The starting design was a 126-residue nanobody, modelled against a Por secretion system C-terminal sorting domain-containing protein from Epilithonimonas (possibly just one domain of it).

Target: MVTLAADNSGKNGILIYKDNENFIVKSENNLDEVSVYDTVGRLIYISKNAKKEVLINKNNLPEGMYIIKAISRNTTITKKVLK

Starting nanobody: EVQLVESGGGLVQPGGSLRLSCAASGRTSSIFMMAWFRQAPGQEREFVAGIIWDNGLTLYADSVRGRFTNSRDNSKNTLYLQMNSLRAEDTAVYYCAADSDSSGLYLRQPSSYDYWGQGTLVTVSS

A model of the two together, with the target as the first chain:
Amino acid sequence: MVTLAADNSGKNGILIYKDNENFIVKSENNLDEVSVYDTVGRLIYISKNAKKEVLINKNNLPEGMYIIKAISRNTTITKKVLK
Amino acid sequence: EVQLVESGGGLVQPGGSLRLSCAASGRTSSIFMMAWFRQAPGQEREFVAGIIWDNGLTLYADSVRGRFTNSRDNSKNTLYLQMNSLRAEDTAVYYCAADSDSSGLYLRQPSSYDYWGQGTLVTVSS
């Protein structure tokens, strides 16, 4: 199952959504950084210098709310996602 | 390709301090992240502190925040852990770990790190 949601910034083709296994970040341009924080602000996942898609396996994460930050060129977006 | 050697462990009284060092050698230009983990007898390895090598961003486990300081020296390739206000529950073997792959890292999980040192024992006892 694929869930697609609009980002909160409306910028330049960065989409953050999820399917049954992963949080998914897609971008028209290479992603300079994708990071995941828990609700108390601890950095728990990072990928730098990625291509146009990053898959973050949810099986490595407990149930709960997460904040995903994605950076591509000069655009930064953040989105809250639920596992 | 990356070798890590810890030093600085020892016996210390509660409230005392120790400074751990981790010297990296080999293909050190490829290091993306270095971290300290610890393992007490009968426990799994747990994250203590980490540093993203290119920008110096430091991360800490909640249990050590305010007491431990991660740093690196000006000559590169050496990670330090300054441990202050030590408690009996800090007793563990401390491991240095490194990862060179920036394509996805679960920073607080041991399974994300490719390179490990031999460990250095820290004992905090009165």

Numbering is sequential along each chain, not by an antibody scheme. All structures here were predicted, and every outcome was computed from their interfaces, not measured.

The nanobody laid CDR3 along the target strand I44 to S47, with L107, L105 and S102 pairing backbone to backbone with target I44, I46 and K48. Binder Y106 rested against target Y45, I56, N60 and L61, while L107 and CDR2's L59 covered target L43. Salt bridges flanked this core, from binder D54 to target K48 and from framework D62 to target R42.

The first variant was Y106G. Besides its packing, the tyrosine had hydrogen-bonded to the backbone of target N57. Predicted affinity decreased sharply, and the complex could not be modelled reliably. Glycine probably left the largely hydrophobic patch uncovered, and may also have loosened the loop.

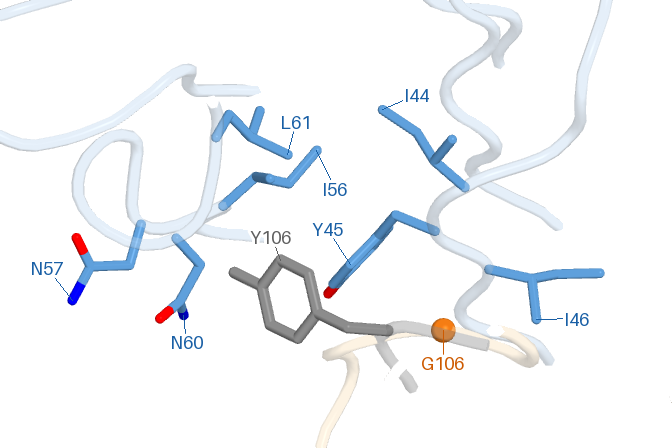
Y106G overlaid on the earlier pose near target Y45, I56, N60 and L61, with the old side chain gray, the new residue orange and the target blue. Here and below, any dashes link polar atoms that lie close in one sampled model; a bond that most other predictions lack is treated as absent in the text.

S102P+G104I+L107Y changed a serine bonded to target K48, a glycine that grazed target Y45 to S47, and a leucine lying against target L43, Y45 and I46. This variant ranked far worse, with no dependable pose. Proline lacks a backbone NH and the other replacements add bulk, so any of them could have upset the strand pairing.

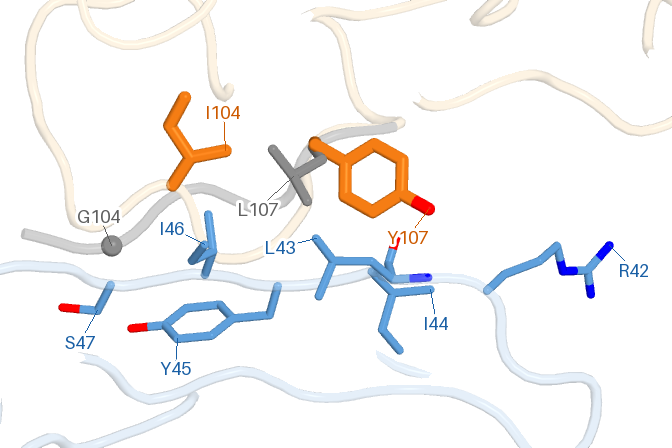
L107Y and G104I overlaid on the earlier pose along target R42 to S47.

In S100R+S103D+L105Y, binder S100 had no steady contact, while S103 and L105 had used their backbones to bond to target S47 and I46. Computed binding went down steeply, and the nanobody's placement became uncertain. No single mutation could be blamed.

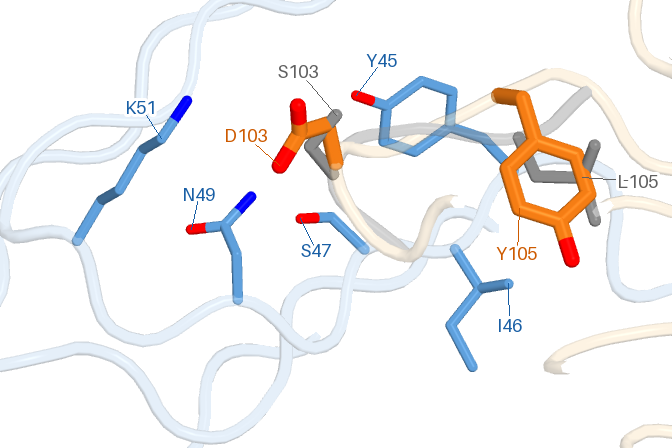
S103D and L105Y beside target I46, S47, N49 and K51.

S100R+Y106F paired the same arginine with removal of the hydroxyl from the tyrosine that reached target N57. Predicted affinity increased, and this became the working design. F106 still lay against target Y45, I56 and L61, but lost its contacts with N57 and N60, and binder Q109 lost its bond to the N60 backbone. R100 made no lasting contact. The ring therefore seemed to matter more than the polar bonds around it, although the gain could not be assigned to either mutation.

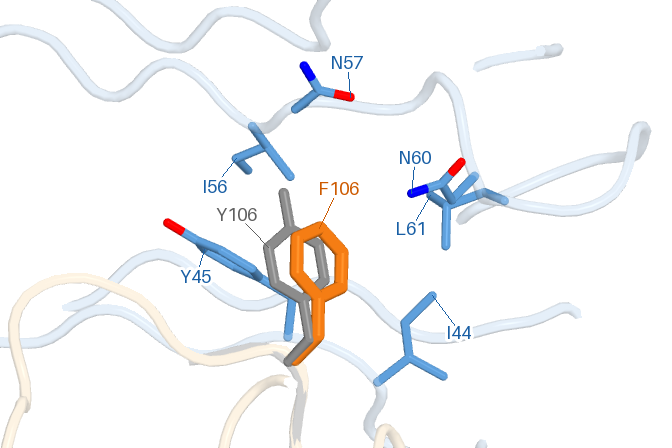
Y106F among target Y45, I56, N57, N60 and L61.

L105Y was then tried alone, at the leucine whose backbone paired with target I46. It was predicted to be very harmful. The tyrosine kept that pairing, and binder S102 even regained packing and a hydrogen bond with target K48, so the contacts did not explain the drop.

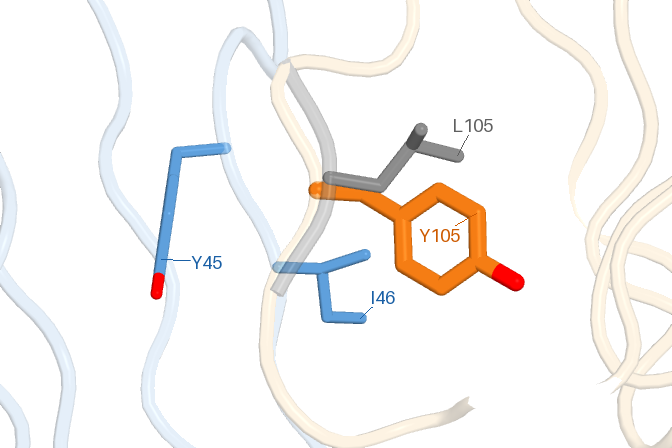
L105Y next to target Y45 and I46.

F32Q+D54Y+N55V moved to CDR1 and CDR2, where F32 leaned on target I46, D54 formed the salt bridge with target K48, and N55 only brushed that lysine. Predicted affinity was much lower, and no credible pose emerged. Losing the charge partner of K48 was a plausible cause, but was not tested separately.

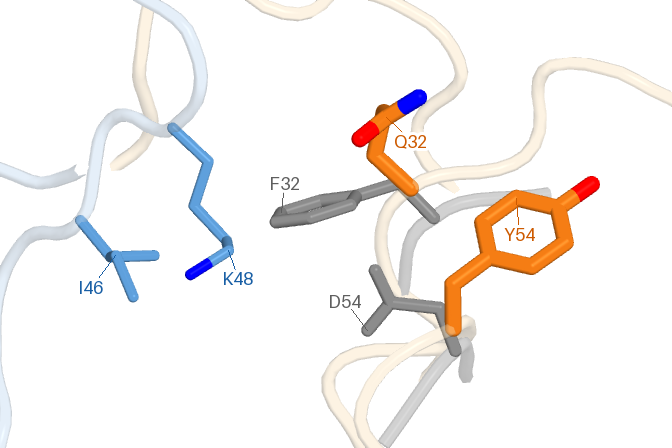
F32Q and D54Y near target I46 and K48.

F32Y+M34E+D54I replaced the same partners of target I46 and K48, along with a methionine that had no regular target contact. It too ranked far worse and could not be placed with confidence. The salt bridge was again impossible, and a charge at position 34 may have disturbed the nanobody's own packing.

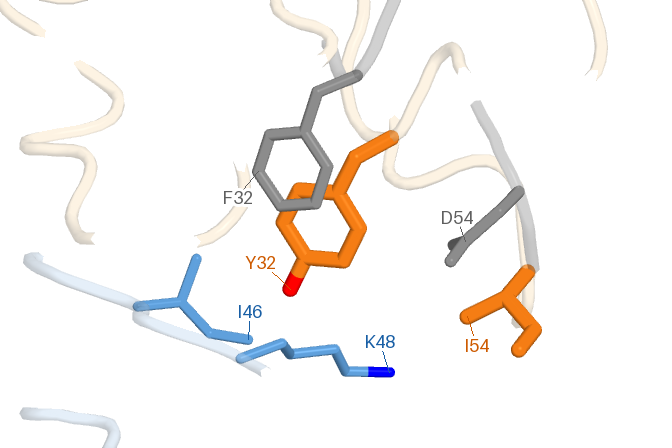
F32Y and D54I beside target I46 and K48.

D99V changed an aspartate near the start of CDR3 that made no consistent contact with the target. Computed binding went up, and the valine joined the working design. It stayed off the target as well, but the hydrogen bond to target S47 passed from the backbone of binder S103 to that of G104. The effect was presumably indirect, with an uncharged, beta-branched residue changing how the loop sat.

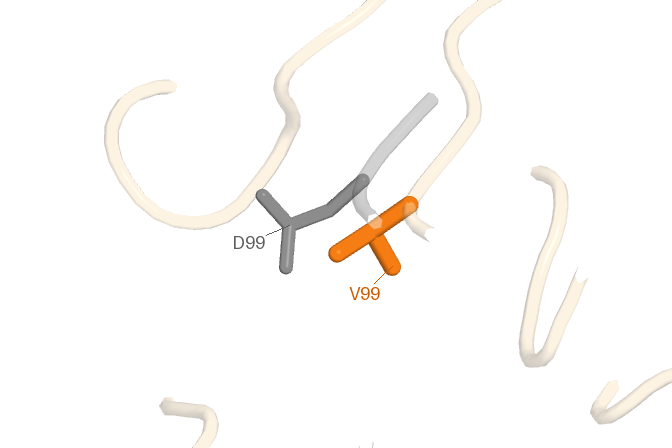
D99V, with no target residue close enough to be drawn.

T58P+S102A+F106G altered a CDR2 threonine with no stable contact, the serine paired with target K48, and the ring on target Y45, I56 and L61. Predicted affinity fell a long way, leaving no trustworthy pose. Loss of the ring was the leading suspect, given Y106G, though the other mutations may have contributed.

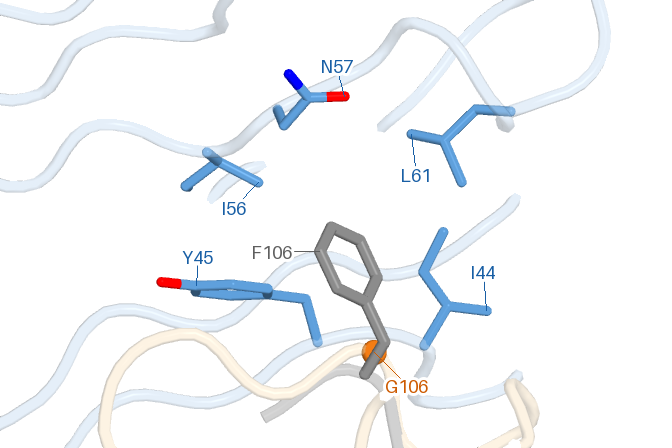
F106G facing target Y45, I56 and L61.

L105Y returned, now in the V99 background, again replacing the backbone partner of target I46. It ranked worse. The pairing survived, but binder G104 lost its bond to target S47. In these surroundings the tyrosine may have shifted the neighbouring backbone without adding packing in return.

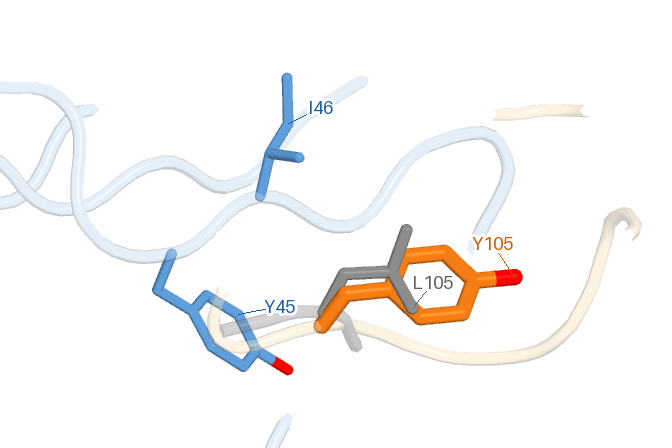
L105Y alongside target Y45 and I46.

G104K put a long, positively charged side chain on the glycine bonded to target S47. Computed binding dropped heavily, and the model found no convincing arrangement. The loop may need glycine's small size or backbone freedom here, and a positive charge would be an awkward neighbour for target K48 and K51.

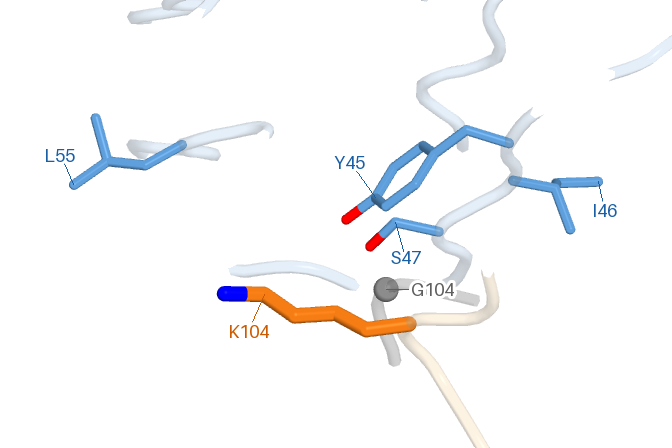
G104K near target Y45, I46, S47 and L55.

F106R exchanged the ring covering target Y45, I56 and L61 for an arginine. Predicted affinity was far lower, with no reliable pose. Since arginine is also large, bulk alone apparently was not enough. A charged group is a poor match for this nonpolar patch, particularly with target K58 nearby.

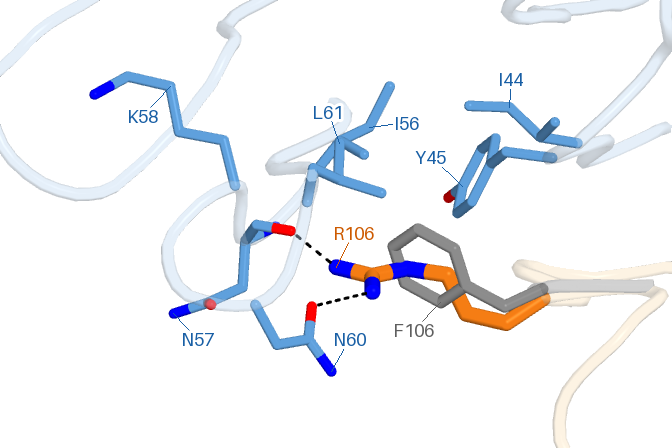
F106R among target Y45, I56, K58 and L61.

G104F+L105M+L107I changed the residues bonded to target S47, I46 and I44, with L107 also resting on target L43 and I46. The set was predicted to be strongly harmful. M105 and I107 preserved their predecessors' contacts, while F104 lay against target Y45 and S47 but lost the hydrogen bond. The backbone pairing with target K48 moved from binder S102 to S103. That slip suggested a loop distorted to make room for the ring, although none of these mutations was isolated.

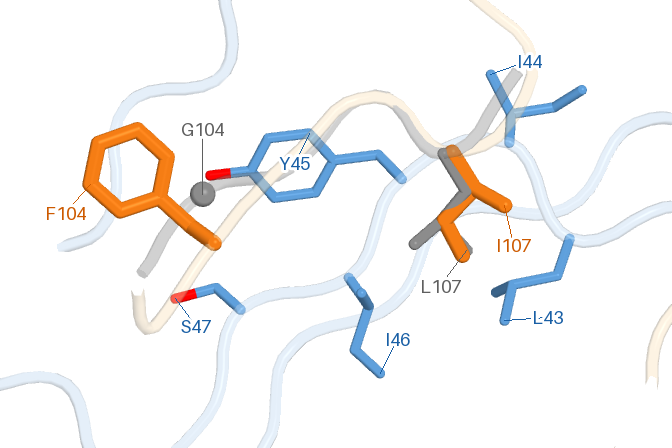
L107I and G104F along target L43 to S47.

F106G was next made by itself, removing the side chain that covered target Y45, I56 and L61. Predicted affinity decreased greatly, and the pose was again uncertain. Loss of this ring was thus enough to undo the modelled interface, even with V99 and R100 present.

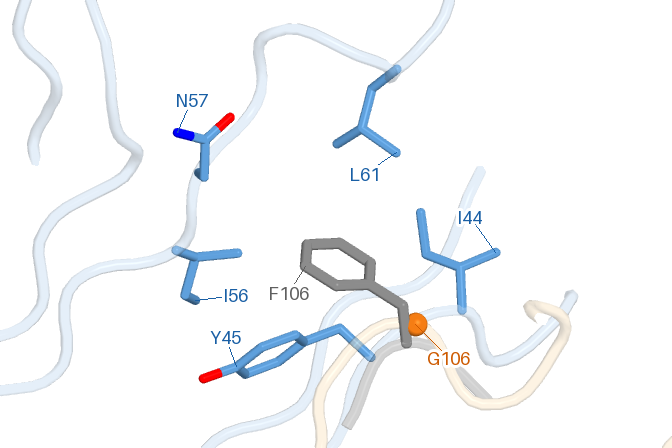
F106G overlaid on the earlier pose by target Y45, I56 and L61.

F32Q+S103D+L105Y replaced a phenylalanine that by now lay on target I46 and K48, a serine only skimming target S47, and the leucine paired with I46. Predicted affinity was higher, and all three entered the working design. D103 bonded through its backbone to target S47, rested against and hydrogen-bonded to target N49, and formed a salt bridge with target K51. Y105 kept its backbone pairing and now also packed against I46, while Q32 had no steady contact. Binder L107 added packing with target I44 and Y45, although the bonds from S102 to K48 and G104 to S47 disappeared.

An acid suits this lysine-bearing target loop, yet S103D and L105Y had both been in an earlier variant that ranked far worse. One reading is that F32Q vacated space on I46 for the tyrosine, since every earlier Y105 variant had retained F32. The background had also changed at positions 99 and 106 since that earlier pairing, so the credit belongs to the combination.

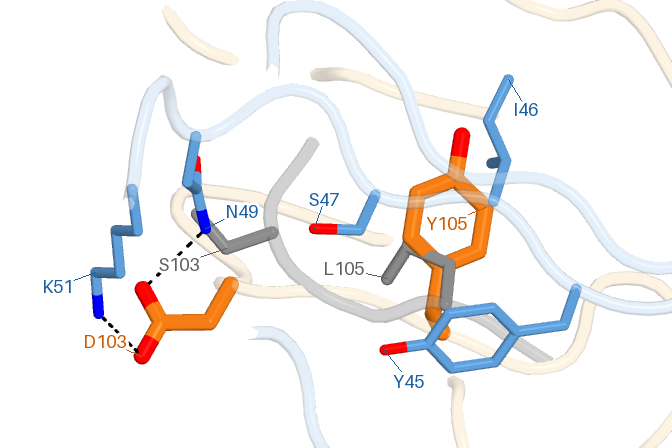
S103D and L105Y against target I46, S47, N49 and K51.

I52S+G104S+R108E changed an isoleucine lightly touching target L43 and I46, the glycine skirting target Y45 to S47, and an arginine that lay against target R42 and bonded to the L43 backbone. Computed binding went down markedly, with no well-defined pose. Glutamate might look a natural partner for R42, but it could not make that backbone bond as arginine did, and binder D62 already supplied a counter-charge. Either serine could also have been responsible.

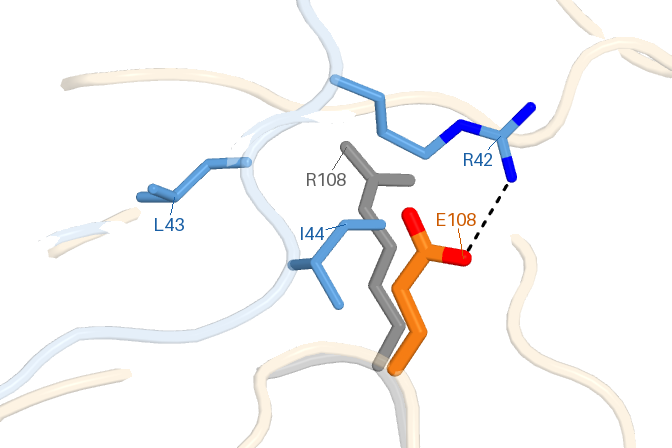
R108E near target R42, L43 and I44.

The best design overall carried F32Q+D99V+S100R+S103D+L105Y+Y106F. It ranked far better than the start, and its interface was predicted with confidence.

Final nanobody: EVQLVESGGGLVQPGGSLRLSCAASGRTSSIQMMAWFRQAPGQEREFVAGIIWDNGLTLYADSVRGRFTNSRDNSKNTLYLQMNSLRAEDTAVYYCAAVRDSDGYFLRQPSSYDYWGQGTLVTVSS

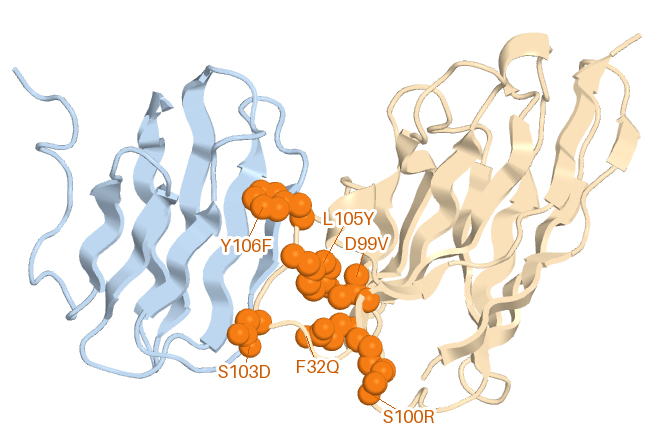
The whole final complex, with the target pale blue, the binder pale orange and the side chains that differ from the start as orange spheres.

For this target, the predictions favored a CDR3 running along the exposed strand, with the backbones of binder positions 105 and 107 paired to target I46 and I44. They favored an aromatic ring at 106 over target Y45, I56 and L61, with no need for a hydroxyl, and nonpolar cover for target L43 from binder L107 and L59. Around that core, the best model placed acids opposite the target's positive charges (binder D54 at K48, D62 at R42 and D103 at K51) and kept binder R108 bonded to the L43 backbone. Off the interface, valine was preferred to aspartate at binder position 99.

The predictions argued against glycine or arginine at 106 and against replacing G104, although only lysine was tested there alone. Variants that replaced D54, L107 or R108 also ranked far worse, always alongside other mutations. Tyrosine at 105 was disfavored on its own and was part of a predicted gain only together with Q32 and D103, so those residues are best carried as a set.